Engineer: The target is the anti-sigma factor antagonist from Sphingobacteriales bacterium UPWRP_1.

Target sequence: MEIYQSKMSDGILILSIAGDLDAGSSIEMDRVISEALKNKHYRIFIDCKMLNYISSAGLGVFISHKENVEEKDGSFVFYHMNEKVYNVFELLGLHNIFSIVSNEHDARKLMPYEKN

Starting antibody Fv: VH: EVQLVESGAEVKKPGASVKVSCKASGYNFDISWIHWVRQAPGQRLEWMGWILVLFGYTKYSQKFQDRVTITRDTSASTAYMELSSLRSEDTAIYYCARPPLAGEQPGRPINIADLDYWGQGTLVTVSS VL: QSALTQPASVSGSPGQSITISCTGTSSEVGNLASVSWFQQHPGKAPKLMLYDVSKRASGVSSRFSGSKSGNTASLTISGLQAEDEADYYCSSLAKNAAVVFGGGTKLTVL

A model of the two together, with the target as the first chain:
Amino acid sequence: MEIYQSKMSDGILILSIAGDLDAGSSIEMDRVISEALKNKHYRIFIDCKMLNYISSAGLGVFISHKENVEEKDGSFVFYHMNEKVYNVFELLGLHNIFSIVSNEHDARKLMPYEKN
Amino acid sequence: EVQLVESGAEVKKPGASVKVSCKASGYNFDISWIHWVRQAPGQRLEWMGWILVLFGYTKYSQKFQDRVTITRDTSASTAYMELSSLRSEDTAIYYCARPPLAGEQPGRPINIADLDYWGQGTLVTVSS
Amino acid sequence: QSALTQPASVSGSPGQSITISCTGTSSEVGNLASVSWFQQHPGKAPKLMLYDVSKRASGVSSRFSGSKSGNTASLTISGLQAEDEADYYCSSLAKNAAVVFGGGTKLTVL
């Protein structure tokens, strides 16, 4: 699993995940998100275009950070999910509590901006 | 057969706490959500909170967030709701409830507010 | 904070159709993208009748139908029967994933 980071000029952090997010690779995902929160990045896009599979352990990483992100008026927004990955979220009802959209443009509509 | 069986009725004094249990059977408790909803005599339904069992992740109603704690014991297939600092207006029937799991009804998307299954209710009486 | 408003009561005669409304604010419950309806007889737990605005739960009579227009959802009961006399609640999932119930509507069959 590889994680690519890019920071947008409006303070949004994009994390692009390539490969499988499972129990083993979730350790690196947790480290990346923890570091992002230390650096005060609370508006986080998860680009799933290259994400092939996610396990319950992988989902647990996002669950474990959700409250801390939301307390800072941030959120996770997922986009470009394939059907297989989306089905894992749906099987657990997590599509009801996470923002999942088609593309980055739609993700930006959901994210509050910290400009001014 | 899906069943949610709640603990028996309780009588409490003001200032005490109560812990109601909800034992699940007939389905995979571990991947489910459990809600707690109460109803005072002659009053409306009030949502108190939910727990996503797998992760122990909870959401509470703003009204109750300072006094309610929802927990689970996966080895016992049981959810719990504890309400502290009881007042007379906390006299109510307390229900646990569950939305459908994926695949229970083919072609039905999961919505966690679709409370298909309910416990029988637990009467909690708070009297001075 | 109830974001869903229902009439306190509604009445009808056997064989008639009646409609119960549920109106939400756009700030808390969005546009009522999904609405559930519950029936509750005295002394019983609520029973899910409709979900996703208009879909009937398993075993629910086709006399029960649902619709939505703007921020108002409606439950319609056709061919009203004595056993339909109950309290009816609408519910929706708020934007923050909290569950919201309406205040309830007492249906009387005269």

Analyst: Every structure and binding outcome here is a prediction, with no experimental measurement behind it.

Engineer: Numbering each chain sequentially, how does VH Tyr57 to Phe fare against the starting parent?

Analyst: About equally, by prediction, so the parent stays. At this CDR-H2 position either ring rests against target Ile63, Lys66 and Ile97, suggesting that the hydroxyl adds little in this design.

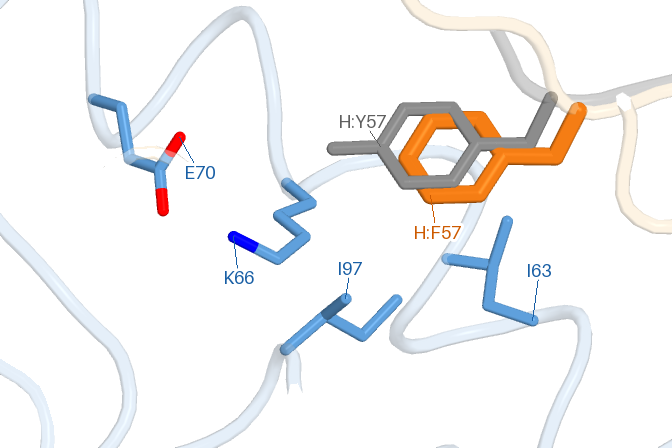
VH Tyr57 to Phe, with the old side chain gray, the new one orange, and target Ile63, Lys66, Glu70 and Ile97 blue. Here and below, any dashes link polar atoms that lie close in one sampled model; the discussion ignores those that don't recur across predictions.

Engineer: How does VH Tyr57 to Asp change affinity?

Analyst: It is predicted to lower it sharply, so Tyr stays. The design has no reliable pose, but replacing a ring with a short, charged group beside two target isoleucines is plausibly costly.

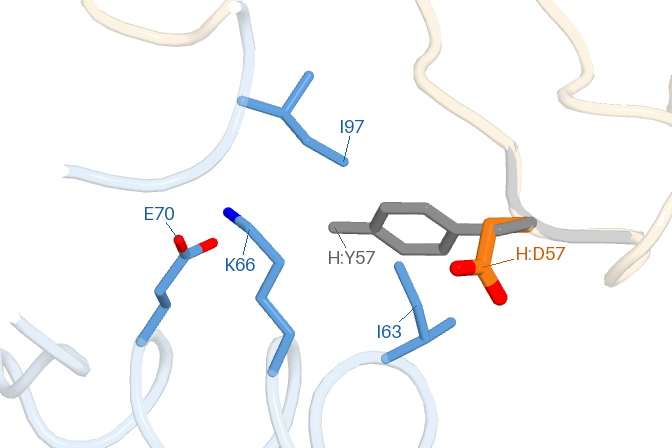
VH Tyr57 to Asp, laid onto the parent's pose, with target Ile63, Lys66, Glu70 and Ile97.

Engineer: Would VH Ile112 to Tyr be preferred over the parent?

Analyst: No, the parent is predicted to bind better and is kept. This CDR-H3 residue still touches target Asn96 and now reaches Ile97, but loses its backbone hydrogen bond to Asn96. VH Trp50 and VL Ala97 come off target Ile97, and VL Leu93 off target Asn96. New contacts, VH Leu52 with target Leu94 and a VH Lys59 salt bridge to target Glu70, apparently do not compensate. The bulky ring may shift the fit.

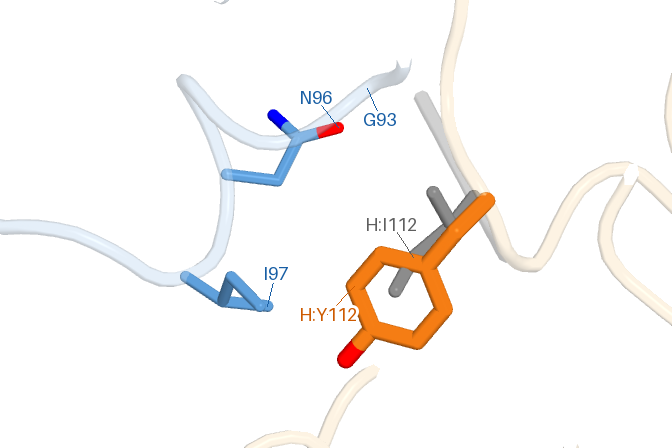
VH Ile112 to Tyr, with target Gly93, Asn96 and Ile97.

Engineer: What is your verdict on VH Gly56 to Asp?

Analyst: Favourable; predicted binding goes up, and this design becomes the parent. Neither residue at this CDR-H2 position touches the target consistently, so the contacts do not explain the gain.

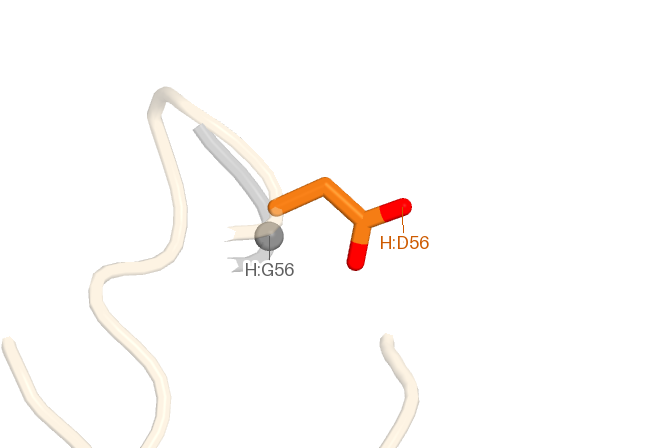
VH Gly56 to Asp, with no target residue close enough to draw.

Engineer: How would binding shift with VH Ile34 to Met and VH Pro109 to Arg together?

Analyst: It is predicted to strengthen, and both swaps carry forward. In CDR-H3, proline only grazes target Glu90, whereas the long, positive arginine forms a salt bridge with it, hydrogen-bonds to target Tyr86 and lies against target His95. Position 34, in CDR-H1, has no lasting contact either way. Arginine looks the likelier contributor, but this design cannot separate the two.

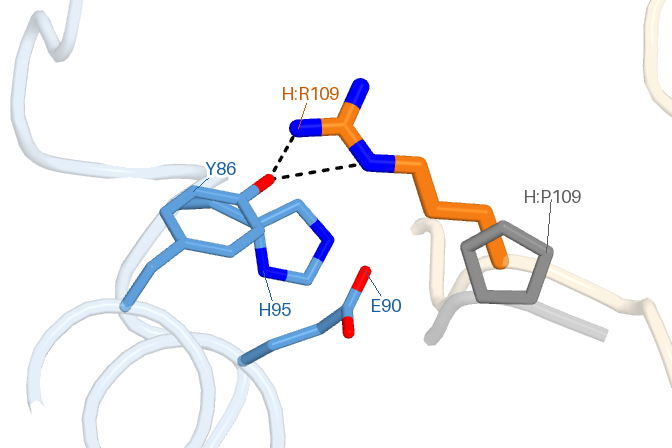
VH Pro109 to Arg, with target Tyr86, Glu90 and His95.

Engineer: Would dropping VH Arg109 to Lys from the panel mean missing a better binder?

Analyst: No, it is predicted to bind about the same, and Arg stays. Lysine holds none of arginine's contacts steadily, so those particular interactions seem dispensable. Perhaps a positive charge near target Glu90 is enough.

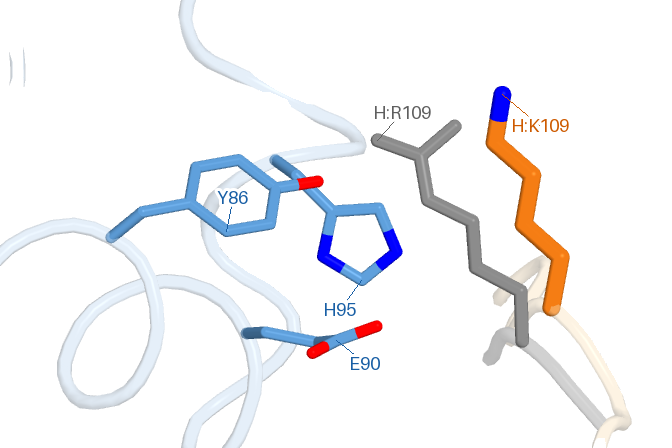
VH Arg109 to Lys, with target Tyr86, Glu90 and His95.

Engineer: How does VH Tyr57 to Met fare against the parent?

Analyst: It is predicted to fare worse, so Tyr remains. In this parent, tyrosine also touches and hydrogen-bonds to target Glu67. Methionine keeps target Ile63, Lys66 and Ile97 but loses Glu67, although VH Arg109 adds contacts with target Glu90 and His95. Since Phe was tolerated earlier, losing the flat ring may matter as well as losing the hydrogen bond.

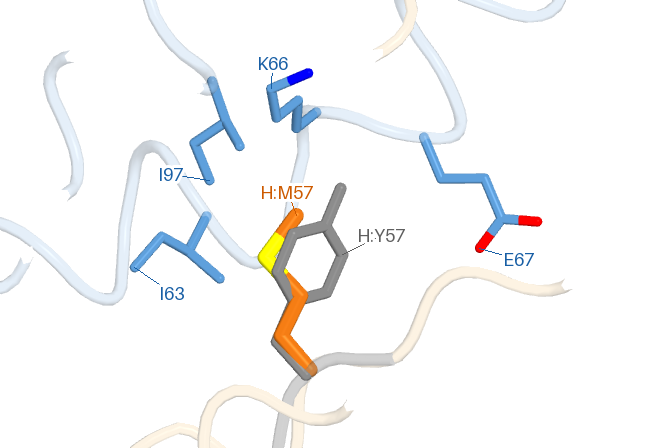
VH Tyr57 to Met, with target Ile63, Lys66, Glu67 and Ile97.

Engineer: What do VH Arg109 to Trp and VH Ile112 to Gln together do to affinity?

Analyst: They lower predicted affinity, and neither is kept. Tryptophan still meets target His95 but gives up the bonds to Tyr86 and Glu90. Glutamine stays against target Asn96 and hydrogen-bonds to it, though the backbone bond disappears. Elsewhere, VH Lys59 gains target Glu70, VH Ile110 rests on target His95, and VL Asn96 bonds to target Lys66. The lost charge, the lost backbone bond or both could outweigh those gains.

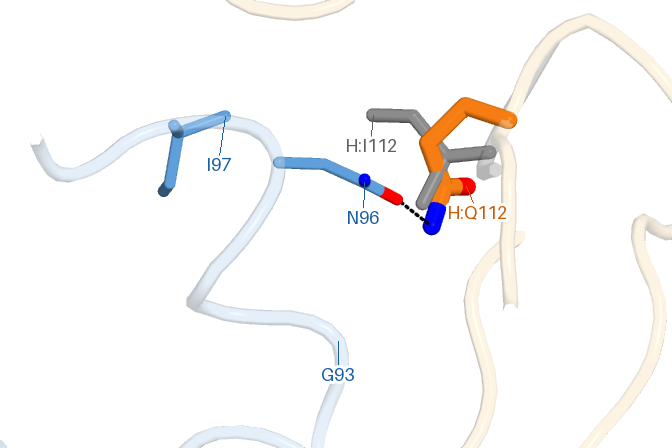
VH Ile112 to Gln, with target Gly93, Asn96 and Ile97.

Engineer: Is a design with VH Leu52 to Glu and VH Asn111 to Thr preferable to the parent?

Analyst: No, the parent binds far better in the predictions and stays. Its Leu52, in CDR-H2, brushes target Ile63, Leu92 and Leu94, while its Asn111, in CDR-H3, grazes target Asn96. The new design cannot be placed with confidence. A charge beside that hydrophobic patch is a plausible cause, but neither swap is tested alone.

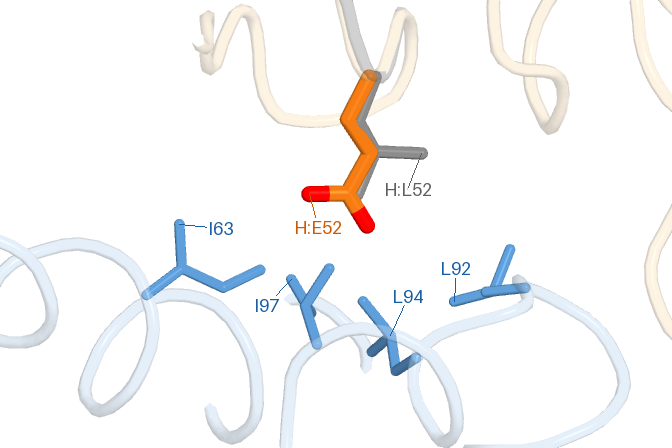
VH Leu52 to Glu, laid onto the parent's pose, with target Ile63, Leu92, Leu94 and Ile97.

Engineer: What verdict would you give VH Asp56 to Gly with VH Arg109 to Pro?

Analyst: Very unfavourable; predicted binding falls steeply, so the parent stands. Position 56 still makes no steady contact, while proline merely skims target Glu90 and His95, without the salt bridge or the bond to target Tyr86. Of the adopted swaps only VH Met34 remains, so it cannot sustain the gains alone.

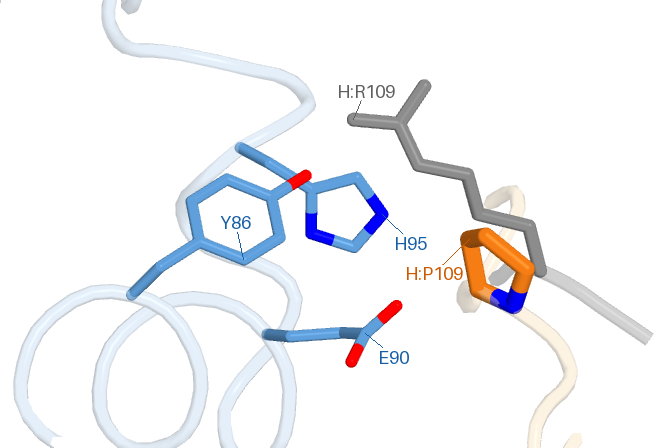
VH Arg109 to Pro, with target Tyr86, Glu90 and His95.

Engineer: How would binding shift if the binder took on VH Gly103 to Ser?

Analyst: It is not expected to shift much, and Gly stays. Neither residue engages the target steadily from this part of CDR-H3, which may leave room for a small side chain.

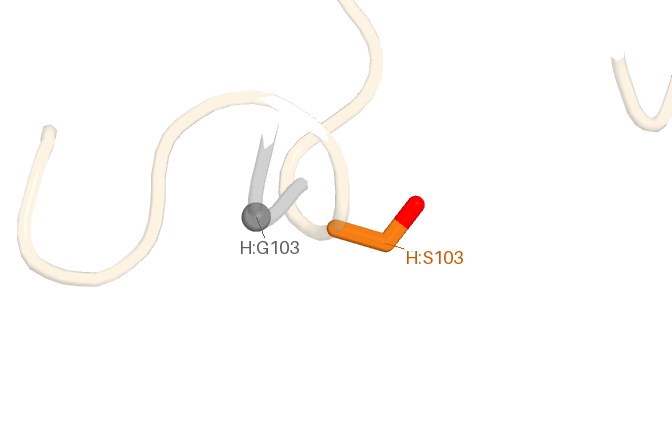
VH Gly103 to Ser, with no target residue close enough to draw.

Engineer: If I skip VH Ile31 to Glu paired with VH Tyr57 to Trp, do I miss a better binder?

Analyst: No, predicted binding declines, and neither swap is adopted. Glutamate, in CDR-H1, still touches target Leu92, but brings a charge to a greasy residue. Tryptophan keeps target Ile63, Lys66 and Ile97 yet loses Glu67. VH Trp50 also leaves target Ile97, and VH Arg109 leaves target His95. Either the charge or the larger ring could be responsible.

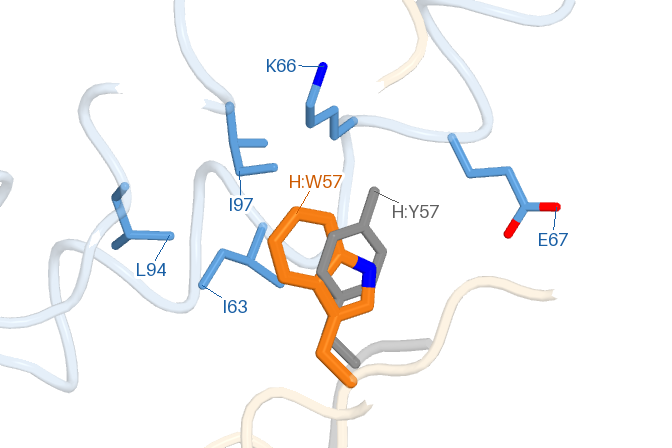
VH Tyr57 to Trp, with target Ile63, Lys66, Glu67, Leu94 and Ile97.

Engineer: How does VH Leu54 to Met compare with the parent?

Analyst: It is predicted to fare about equally, so Leu stays. Both side chains reach from CDR-H2 to target Leu92, probably offering similar hydrophobic cover.

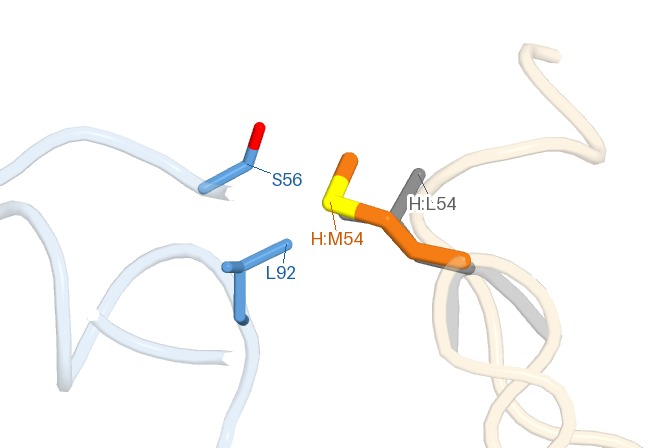
VH Leu54 to Met, with target Ser56 and Leu92.

Engineer: How does VH Ile31 to Leu change affinity?

Analyst: Predicted affinity is essentially unchanged, and Ile stays. Both isomers sit against target Leu92, so the exact branching seems unimportant here.

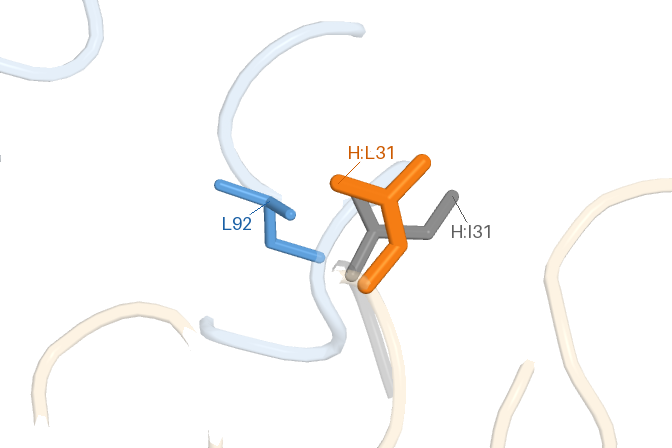
VH Ile31 to Leu, with target Leu92.

Engineer: Would VH Leu54 to Ile with VH Arg109 to Gly be preferred over the parent?

Analyst: No, the parent is predicted to bind far better and is retained. Isoleucine keeps target Leu92, but glycine loses the salt bridge and the bond to target Tyr86, scarcely reaching target Glu90 and His95. VH Phe55 also loses target Leu59, while VL Ala97 gains target Ile97. Removing the positive charge fits the earlier losses at 109, though isoleucine may contribute.

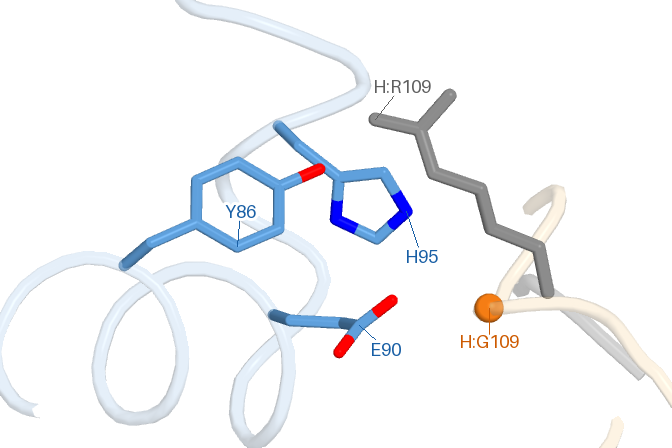
VH Arg109 to Gly, with target Tyr86, Glu90 and His95.

Engineer: Which design is best overall?

Analyst: The one carrying VH Ile34 to Met, Gly56 to Asp and Pro109 to Arg. It is predicted to bind far better than the start, with a confidently modelled interface.

Final sequence: VH: EVQLVESGAEVKKPGASVKVSCKASGYNFDISWMHWVRQAPGQRLEWMGWILVLFDYTKYSQKFQDRVTITRDTSASTAYMELSSLRSEDTAIYYCARPPLAGEQPGRRINIADLDYWGQGTLVTVSS VL: QSALTQPASVSGSPGQSITISCTGTSSEVGNLASVSWFQQHPGKAPKLMLYDVSKRASGVSSRFSGSKSGNTASLTISGLQAEDEADYYCSSLAKNAAVVFGGGTKLTVL

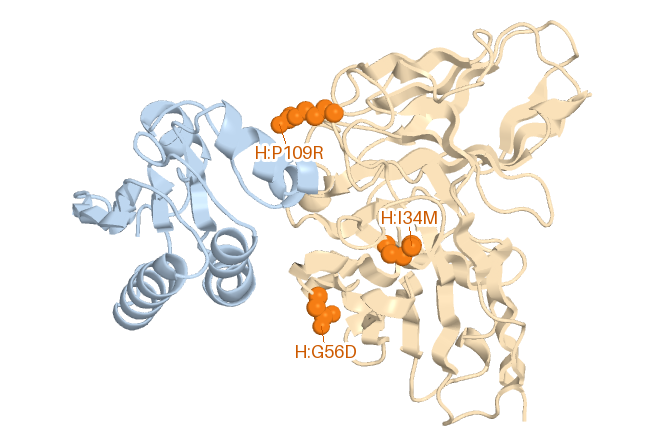
The final complex, with the target pale blue, the binder pale orange and side chains that differ from the start as orange spheres.

Engineer: What does this target want from a binder?

Analyst: The predictions favour hydrophobic cover for its helical face. VH Ile31 and Leu54 meet target Leu92, and tolerate Leu and Met respectively. The aromatic VH Trp33, Trp50 and Phe55, never varied, together cover target Leu59, Ile63, Leu92 and Ile97. VH 57 appears to prefer a tyrosine-sized ring, with Phe matching Tyr in the starting design.

Around that patch, they favour Arg or Lys at VH 109 near target Glu90, and Ile at VH 112 with its backbone bond to target Asn96. VH Lys59 pairs with target Glu67, and VH Asp56 helps without steady contact.

They disfavour Asp or Met at VH 57 and Tyr at VH 112. Less certainly, because the evidence comes from paired swaps, they argue against acidic residues at VH 31 or 52 and against losing the positive charge at VH 109.